Client: The target is a bacterial DUF4222 domain-containing protein.

Target sequence: METIRRTRGVPAKRGGRVFDRNLGRFGTIMSARAGYLRIRLDGSRYPTCYHPTWRLDYLDDQGQVIKSTAE

Starting antibody Fv: VH: QVQLVQSGAEVKKPGASVKVSCKASGYNIRLHTMNWMRQAPGQGLEWMGWIFAKLNDTTYADKFQGRVTFTLDTSISTAYMELSRLRSDDTAVYYCARRNMSTTKSVIDKWGQGTLVTVSS VL: DVVMTQSPLSLPVTLGQPASISCRSSQSVDDGGGEAQLHWYLQKPGQSPQLLIYLASDRDWGVPDRFSGSGSGTDFTLKISRVEAEDVGVYYCMQDLQTPPTFGQGTKLEIK

This is the structural model for those sequences.
């Protein structure tokens, strides 16, 4: 997780909330592996793999977007 | 009960624009994405994009980028889709559909009744 | 785009008999955990689509248990154990893992 934060410049953390700007779905960061985030989308039982900068919004504890990855 | 009620059928000429309304009731329109789909006669469903008031964000499918605009008037719980520079192959039934942003179920679960837009010369 | 291919496209069925509809995706829709982001909708004549099955196998509220969904990866099946007259319409599968979300071309179920 710390490596992704440093190398990608994103506030990724376990339990962090995100929004998938492609699908329009919220999720929760569960873990990281091999440079990818494992994000459990709301409504799902299992996480899926996400590139940390591919159209994700990172949210604070108040639900506000603190980092958006456009491309 | 969640309901999405769309505006009535429209007949347009090529080159014109159309604006379809979708009035939501039974939930807070600000807290769920509103998706738009269309279905041309005899064809399957095609996703056009979504709008989300909570994050003040909108995504358009690439095919429609530059011709479609989604807006919301949250004071009257109404979503709008405007499609410009209409062509005959834009003849379709247009649907609004809500994604339920529930943490336990996040799926497009409610659809409007559809709005037929006919583009003919 | 992920291409969703349904078969058959037309499905005439005798009342009370089982029906089976196949949906195949051009790439996996269950990345990261084996849980498919694959949903089924029914569009009855003159009506808008309604959700039947989500996450490949979970019935939406109020959907009769004669409807069941199964499958993983790229191959999915919707089954109706005993077709009733109210089941007539067009069935669509839809994937919700990769942008753009995409639908199958539909399967028209008719009573013979």
């Amino acid at each position: 997780m710390e490596t992704i934060r440093r190398t990608r410049g994103v506030p990724a953390k376990r339990g962090g909330r995100v929004f998938d700007r492609n699908l329009g779905r919220f999720g929760t960061i569960m873990s990281a592996r091999a440079g990818y985030l494992r994000i459990r989308l709301d409504g799902s039982r299992y996480p899926t793999c996400y590139h940390p900068t591919w159209r994700l919004d990172y949210l604070d504890d108040q639900g506000q977007v603190i980092k958006s990855t456009a491309e | 009960q969640v309901q999405l009620v769309q505006s009535g059928a429209e007949v347009k000429k090529p080159g014109a624009s159309v604006k379809v309304s979708c009035k939501a009731s039974g939930y807070n329109i600000r807290l769920h994405t509103m998706n738009w789909m269309r279905q041309a006669p005899g064809q399957g469903l095609e996703w056009m994009g979504w709008i989300f008031a909570k994050l003040n964000d909108t995504t358009y499918a690439d095919k429609f980028q530059g011709r479609v605009t989604f807006t919301l008037d949250t004071s009257i719980s109404t979503a709008y889709m405007e499609l410009s520079r209409l062509r005959s192959d834009d003849t379709a039934v247009y649907y609004c559909a809500r994604r339920n942003m529930s943490t336990t179920k996040s799926v497009i679960d409610k659809w409007g009744q559809g709005t037929l837009v006919t583009v003919s010369s | 785009d992920v291409v969703m291919t349904q078969s058959p496209l037309s499905l005439p069925v005798t009342l009370g008999q089982p029906a089976s509809i196949s949906c195949r995706s051009s790439q996996s829709v269950d990345d990261g955990g084996g849980e498919a982001q694959l949903h089924w909708y029914l569009q009855k004549p003159g009506q808008s689509p309604q959700l039947l099955i989500y996450l490949a196998s979970d019935r939406d509220w109020g959907v009769p248990d004669r409807f069941s969904g199964s499958g993983s990866g790229t191959d999915f099946t919707l089954k109706i154990s005993r077709v009733e007259a109210e089941d007539v319409g067009v069935y669509y599968c839809m994937q919700d893992l990769q942008t753009p979300p995409t639908f199958g071309q539909g399967t028209k179920l008719e009573i013979k």

Consultant: Every structure and binding change we discuss is a computational prediction, not an observation.

Client: Numbering runs sequentially along each chain; H: and L: mark the heavy and light chains, and unprefixed residues are the target's. H:Thr33 rests against Gly24. What is your verdict on H:T33V?

Consultant: Favourable; predicted binding goes up, making this the current lead. Valine keeps Gly24 and adds Phe19. Trading a hydroxyl for a methyl probably suits that aromatic neighbour.

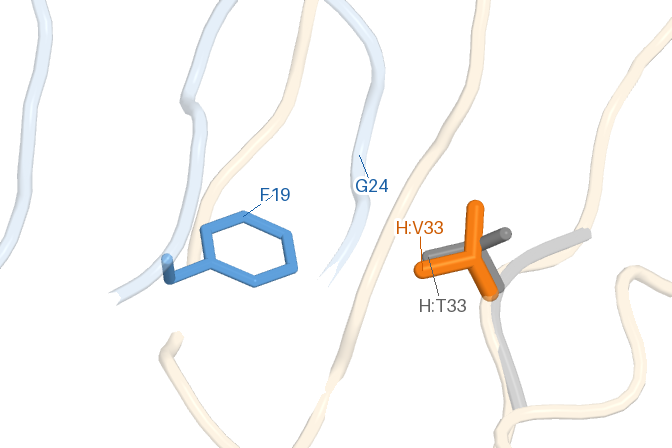
H:T33V beside Phe19 and Gly24, with the old side chain gray, the new one orange and target residues blue. Throughout, dashed lines are the polar contacts of just the one model drawn; only those that persist from model to model count as bonds in the text.

Client: L:Asp31 lies against Thr48. Is L:D31L at least as good as the current lead?

Consultant: It matches it in predicted binding, so aspartate stays. Leucine also meets Thr48, and its hydrophobicity seems to bring no net benefit.

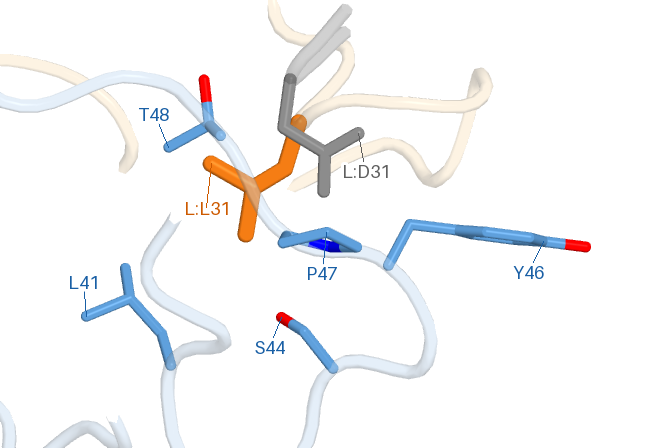
L:D31L with Leu41, Ser44, Tyr46, Pro47 and Thr48.

Client: H:Arg99 presses against Arg25, although both are positive. Say whether H:R99Y raises binding.

Consultant: It doesn't; predicted binding drops sharply. No reliable bound arrangement emerges, so contacts cannot explain why. Arginines can stack despite their charge, and tyrosine may fit that space poorly.

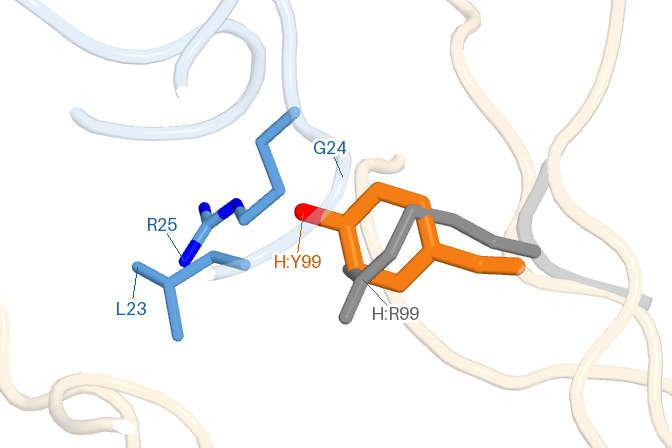
H:R99Y overlaid on the earlier pose, with Leu23, Gly24 and Arg25.

Client: H:Phe52 contacts Phe19 and Phe26, while H:Ser106 sits against Asp42. Is H:F52A with H:S106E a gain or a loss?

Consultant: A large predicted loss, leaving the complex uncertain. Alanine removes a ring from an aromatic cluster, and glutamate brings negative charge toward Asp42. Either could be responsible.

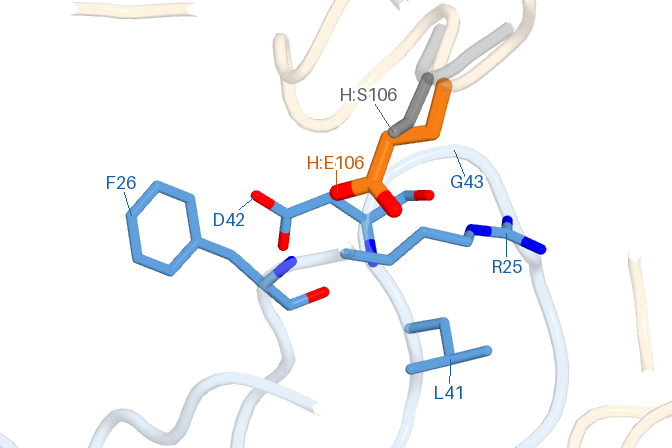
H:S106E overlaid on the earlier pose, with Arg25, Phe26, Leu41, Asp42 and Gly43.

Client: H:Thr103 touches Asp42 and makes a backbone-to-backbone hydrogen bond with Gly43. How do you judge H:T103H?

Consultant: Neutral; computed binding is flat, and threonine stays. Histidine keeps both contacts and adds a hydrogen bond to Arg17, without evident benefit. The backbone may matter more here than the side chain.

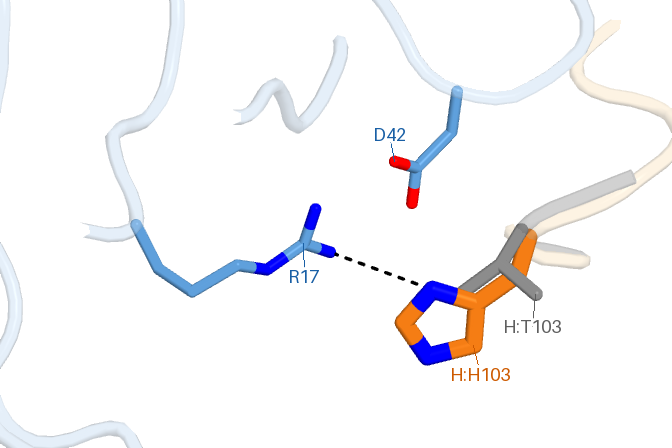
H:T103H with Arg17 and Asp42.

Client: Back to H:Ser106, beside Asp42. Does H:S106D alone measure up to the current lead?

Consultant: No, it is predicted to fall far short, with no dependable placement on the target. Repulsion from Asp42 is the likely cause, which also fits the variant carrying glutamate here.

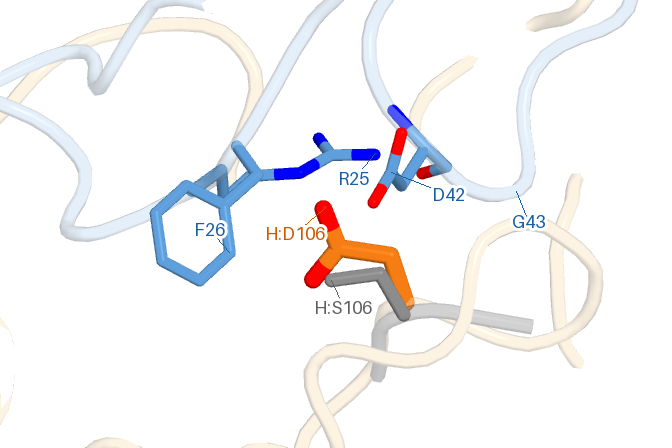
H:S106D overlaid on the earlier pose, with Arg25, Phe26, Asp42 and Gly43.

Client: H:Leu55 nestles against Phe19, Phe26 and Val65, and L:Asp31 against Thr48. Do H:L55D and L:D31S together raise binding?

Consultant: They don't; modelled binding is level, and neither is kept. H:Asp55 only grazes Val65, while L:Ser31 hydrogen-bonds to Ser44 and H:Lys54 to the Gly63 backbone. New polar contacts may offset lost hydrophobic packing.

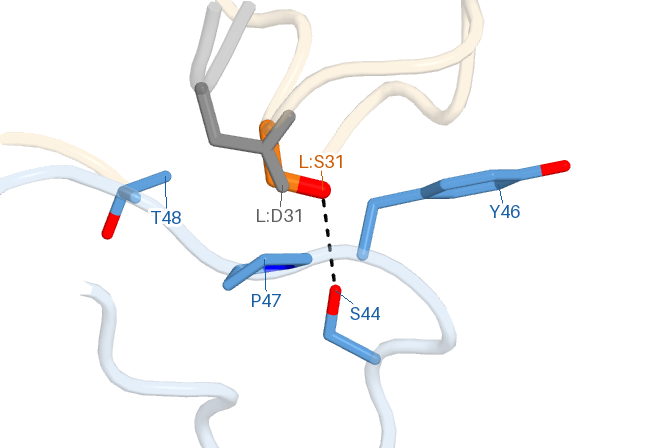
L:D31S with Ser44, Tyr46, Pro47 and Thr48.

Client: L:Asp31 is still against Thr48, then. Would you call L:D31N a gain or a loss?

Consultant: A predicted gain, and it becomes the current lead. Asparagine only brushes Ser44, Tyr46 and Thr48, and L:Asp96 loses its backbone hydrogen bond to Arg25, so the contacts don't explain it. Nor does charge removal alone, since leucine gives no gain.

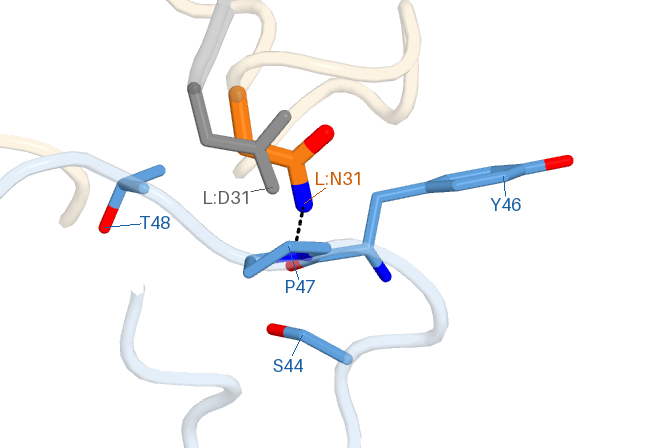
L:D31N with Ser44, Tyr46, Pro47 and Thr48.

Client: L:Leu97 hardly reaches Leu23. What verdict does L:L97V get?

Consultant: Unfavourable; expected binding goes down. Valine's contact is just as faint, but nearby interactions shift. Despite some new contacts, H:Trp50 loses its hold on Leu23 and the Asn22 backbone, and L:Asp96 its salt bridge to Arg25. The cost may be indirect.

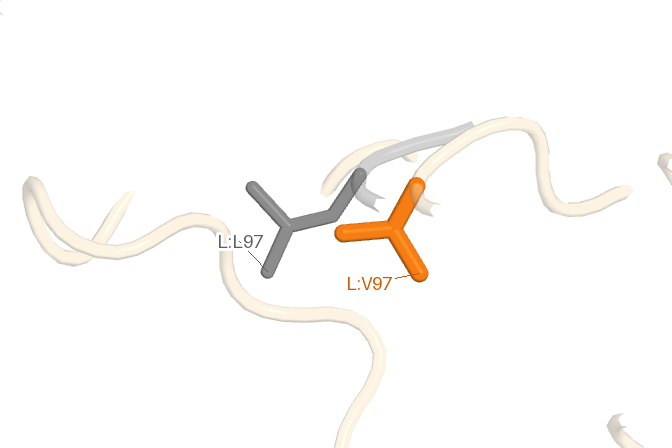
L:L97V, with no target residue near enough to draw.

Client: L:Gly33 skims Tyr46, and L:Thr99 leans on Asn22. Does L:G33I with L:T99S hold up against the current lead?

Consultant: No, its predicted binding is far weaker, and its position on the target is unresolved. Isoleucine might crowd or strain a loop that needs glycine, while serine gives up a methyl near Asn22. Their effects can't be separated.

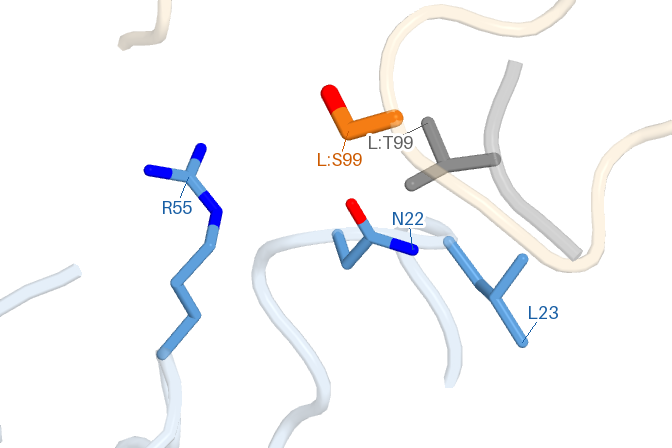
L:T99S with Asn22, Leu23 and Arg55.

Client: H:Thr104 just reaches Gly43. L:Glu35 lies along Ser44, Arg45 and Tyr46, hydrogen-bonding to the Arg45 backbone. Does H:T104I with L:E35A raise binding?

Consultant: It doesn't; it greatly lowers computed binding. Isoleucine remains marginal at Gly43, and alanine retains only a glancing contact with Arg45. Losing glutamate's reach is a plausible cause, though isoleucine may contribute.

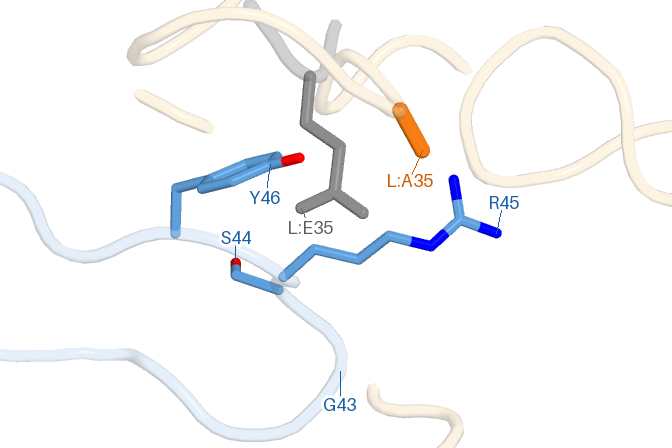
L:E35A with Gly43, Ser44, Arg45 and Tyr46.

Client: H:Lys105 makes only light contact with Gly43. Is H:K105V a gain or a loss?

Consultant: A heavy predicted loss, with no trustworthy complex to inspect. So faint a contact doesn't account for it. Perhaps branched valine alters the third heavy-chain binding loop, or lysine's charge helps near Asp42.

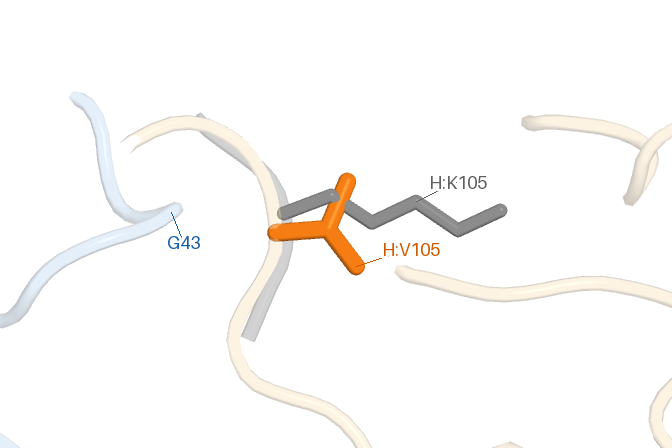
H:K105V overlaid on the earlier pose, with Gly43.

Client: H:Asp57 forms a salt bridge with Arg21 and sits near the target's own Asp57. Your verdict on H:D57S?

Consultant: Very favourable; predicted binding rises greatly, and this is now the current lead. Serine merely brushes Phe19 and Arg21, and L:Asp96 loses its salt bridge to Arg25. Relieving repulsion between the aspartates probably outweighs both lost bridges.

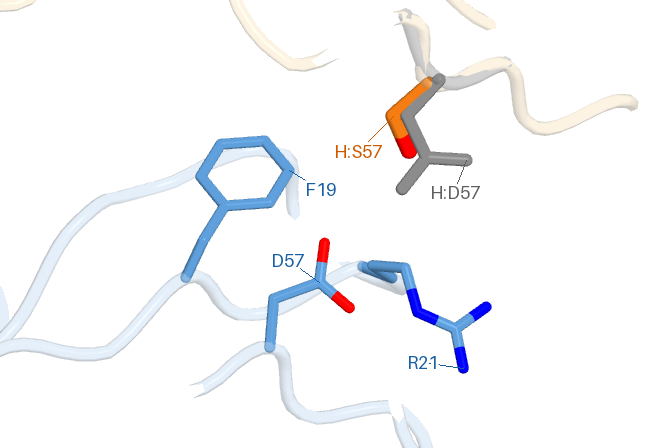
H:D57S with the target's Phe19, Arg21 and Asp57.

Client: L:Glu35 still spans Ser44 to Tyr46 and bonds to the Arg45 backbone. Does L:E35H at least match the current lead?

Consultant: No, it falls short in the predictions. Histidine keeps only the packing against Arg45. New polar contacts from L:Asn31 and L:Asp96 apparently fail to make up for glutamate's broader fit and hydrogen bond.

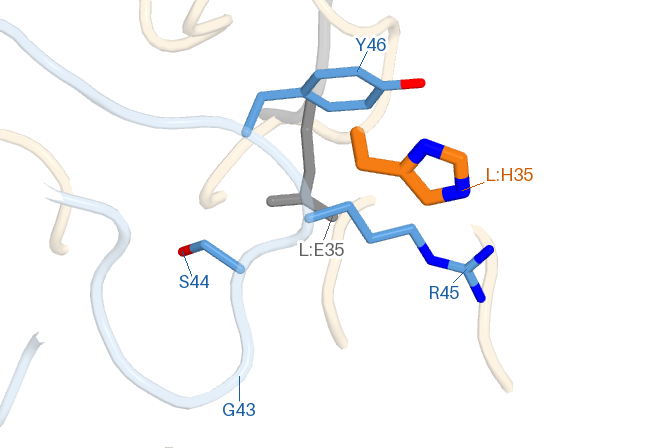
L:E35H with Gly43, Ser44, Arg45 and Tyr46.

Client: L:Leu97 grazes Leu23, and L:Pro101 has no consistent target contact in the current lead. Say whether L:L97T with L:P101F raises binding.

Consultant: It does in the model, and both are kept. Phenylalanine settles against Leu23, which threonine scarcely meets. Asn22 gains packing from H:Trp50 and a hydrogen bond from L:Thr99. The ring plausibly covers Leu23 better, but neither replacement is isolated.

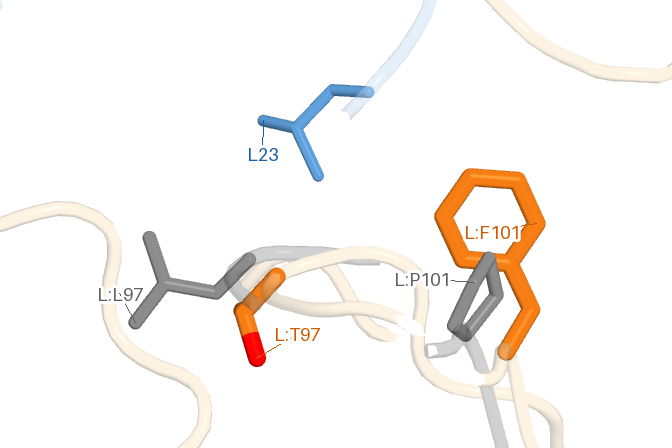
L:L97T and L:P101F with Leu23.

Client: Which design is best overall?

Consultant: That last variant, carrying H:T33V, H:D57S, L:D31N, L:L97T and L:P101F. It is predicted to bind far better than the start, with a confidently modelled interface.

Its sequence: VH: QVQLVQSGAEVKKPGASVKVSCKASGYNIRLHVMNWMRQAPGQGLEWMGWIFAKLNSTTYADKFQGRVTFTLDTSISTAYMELSRLRSDDTAVYYCARRNMSTTKSVIDKWGQGTLVTVSS VL: DVVMTQSPLSLPVTLGQPASISCRSSQSVDNGGGEAQLHWYLQKPGQSPQLLIYLASDRDWGVPDRFSGSGSGTDFTLKISRVEAEDVGVYYCMQDTQTPFTFGQGTKLEIK

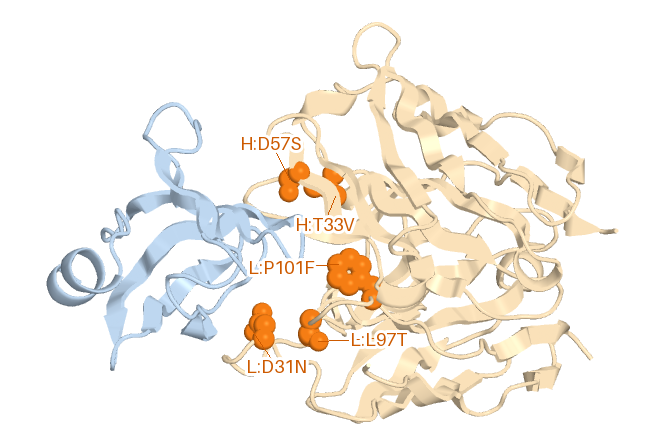
The final complex, with the target pale blue, the binder pale orange and side chains that differ from the start as orange spheres.

Client: What does this target want from a binder?

Consultant: The predictions favour hydrophobic and aromatic cover over Phe19, Leu23, Gly24 and Phe26, supplied by H:Val33, H:Trp50, H:Phe52, H:Leu55, H:Met101 and L:Phe101.

Around that patch, they favour polar partners. In the final model, H:Ser106 and L:Gln37 hydrogen-bond to Arg25, L:Asn31 and L:Gln37 to Ser44, and L:Thr99 to Asn22, while H:Thr103 and L:Glu35 hold the backbone at Gly43 and Arg45 respectively.

They prefer small, neutral serine to an acid at H:57 and H:106, where the target presents its own aspartates. Avoid tyrosine in place of H:Arg99, shorter side chains in place of L:Glu35, and valine at H:105 or L:97, even though those two positions hardly touch the target.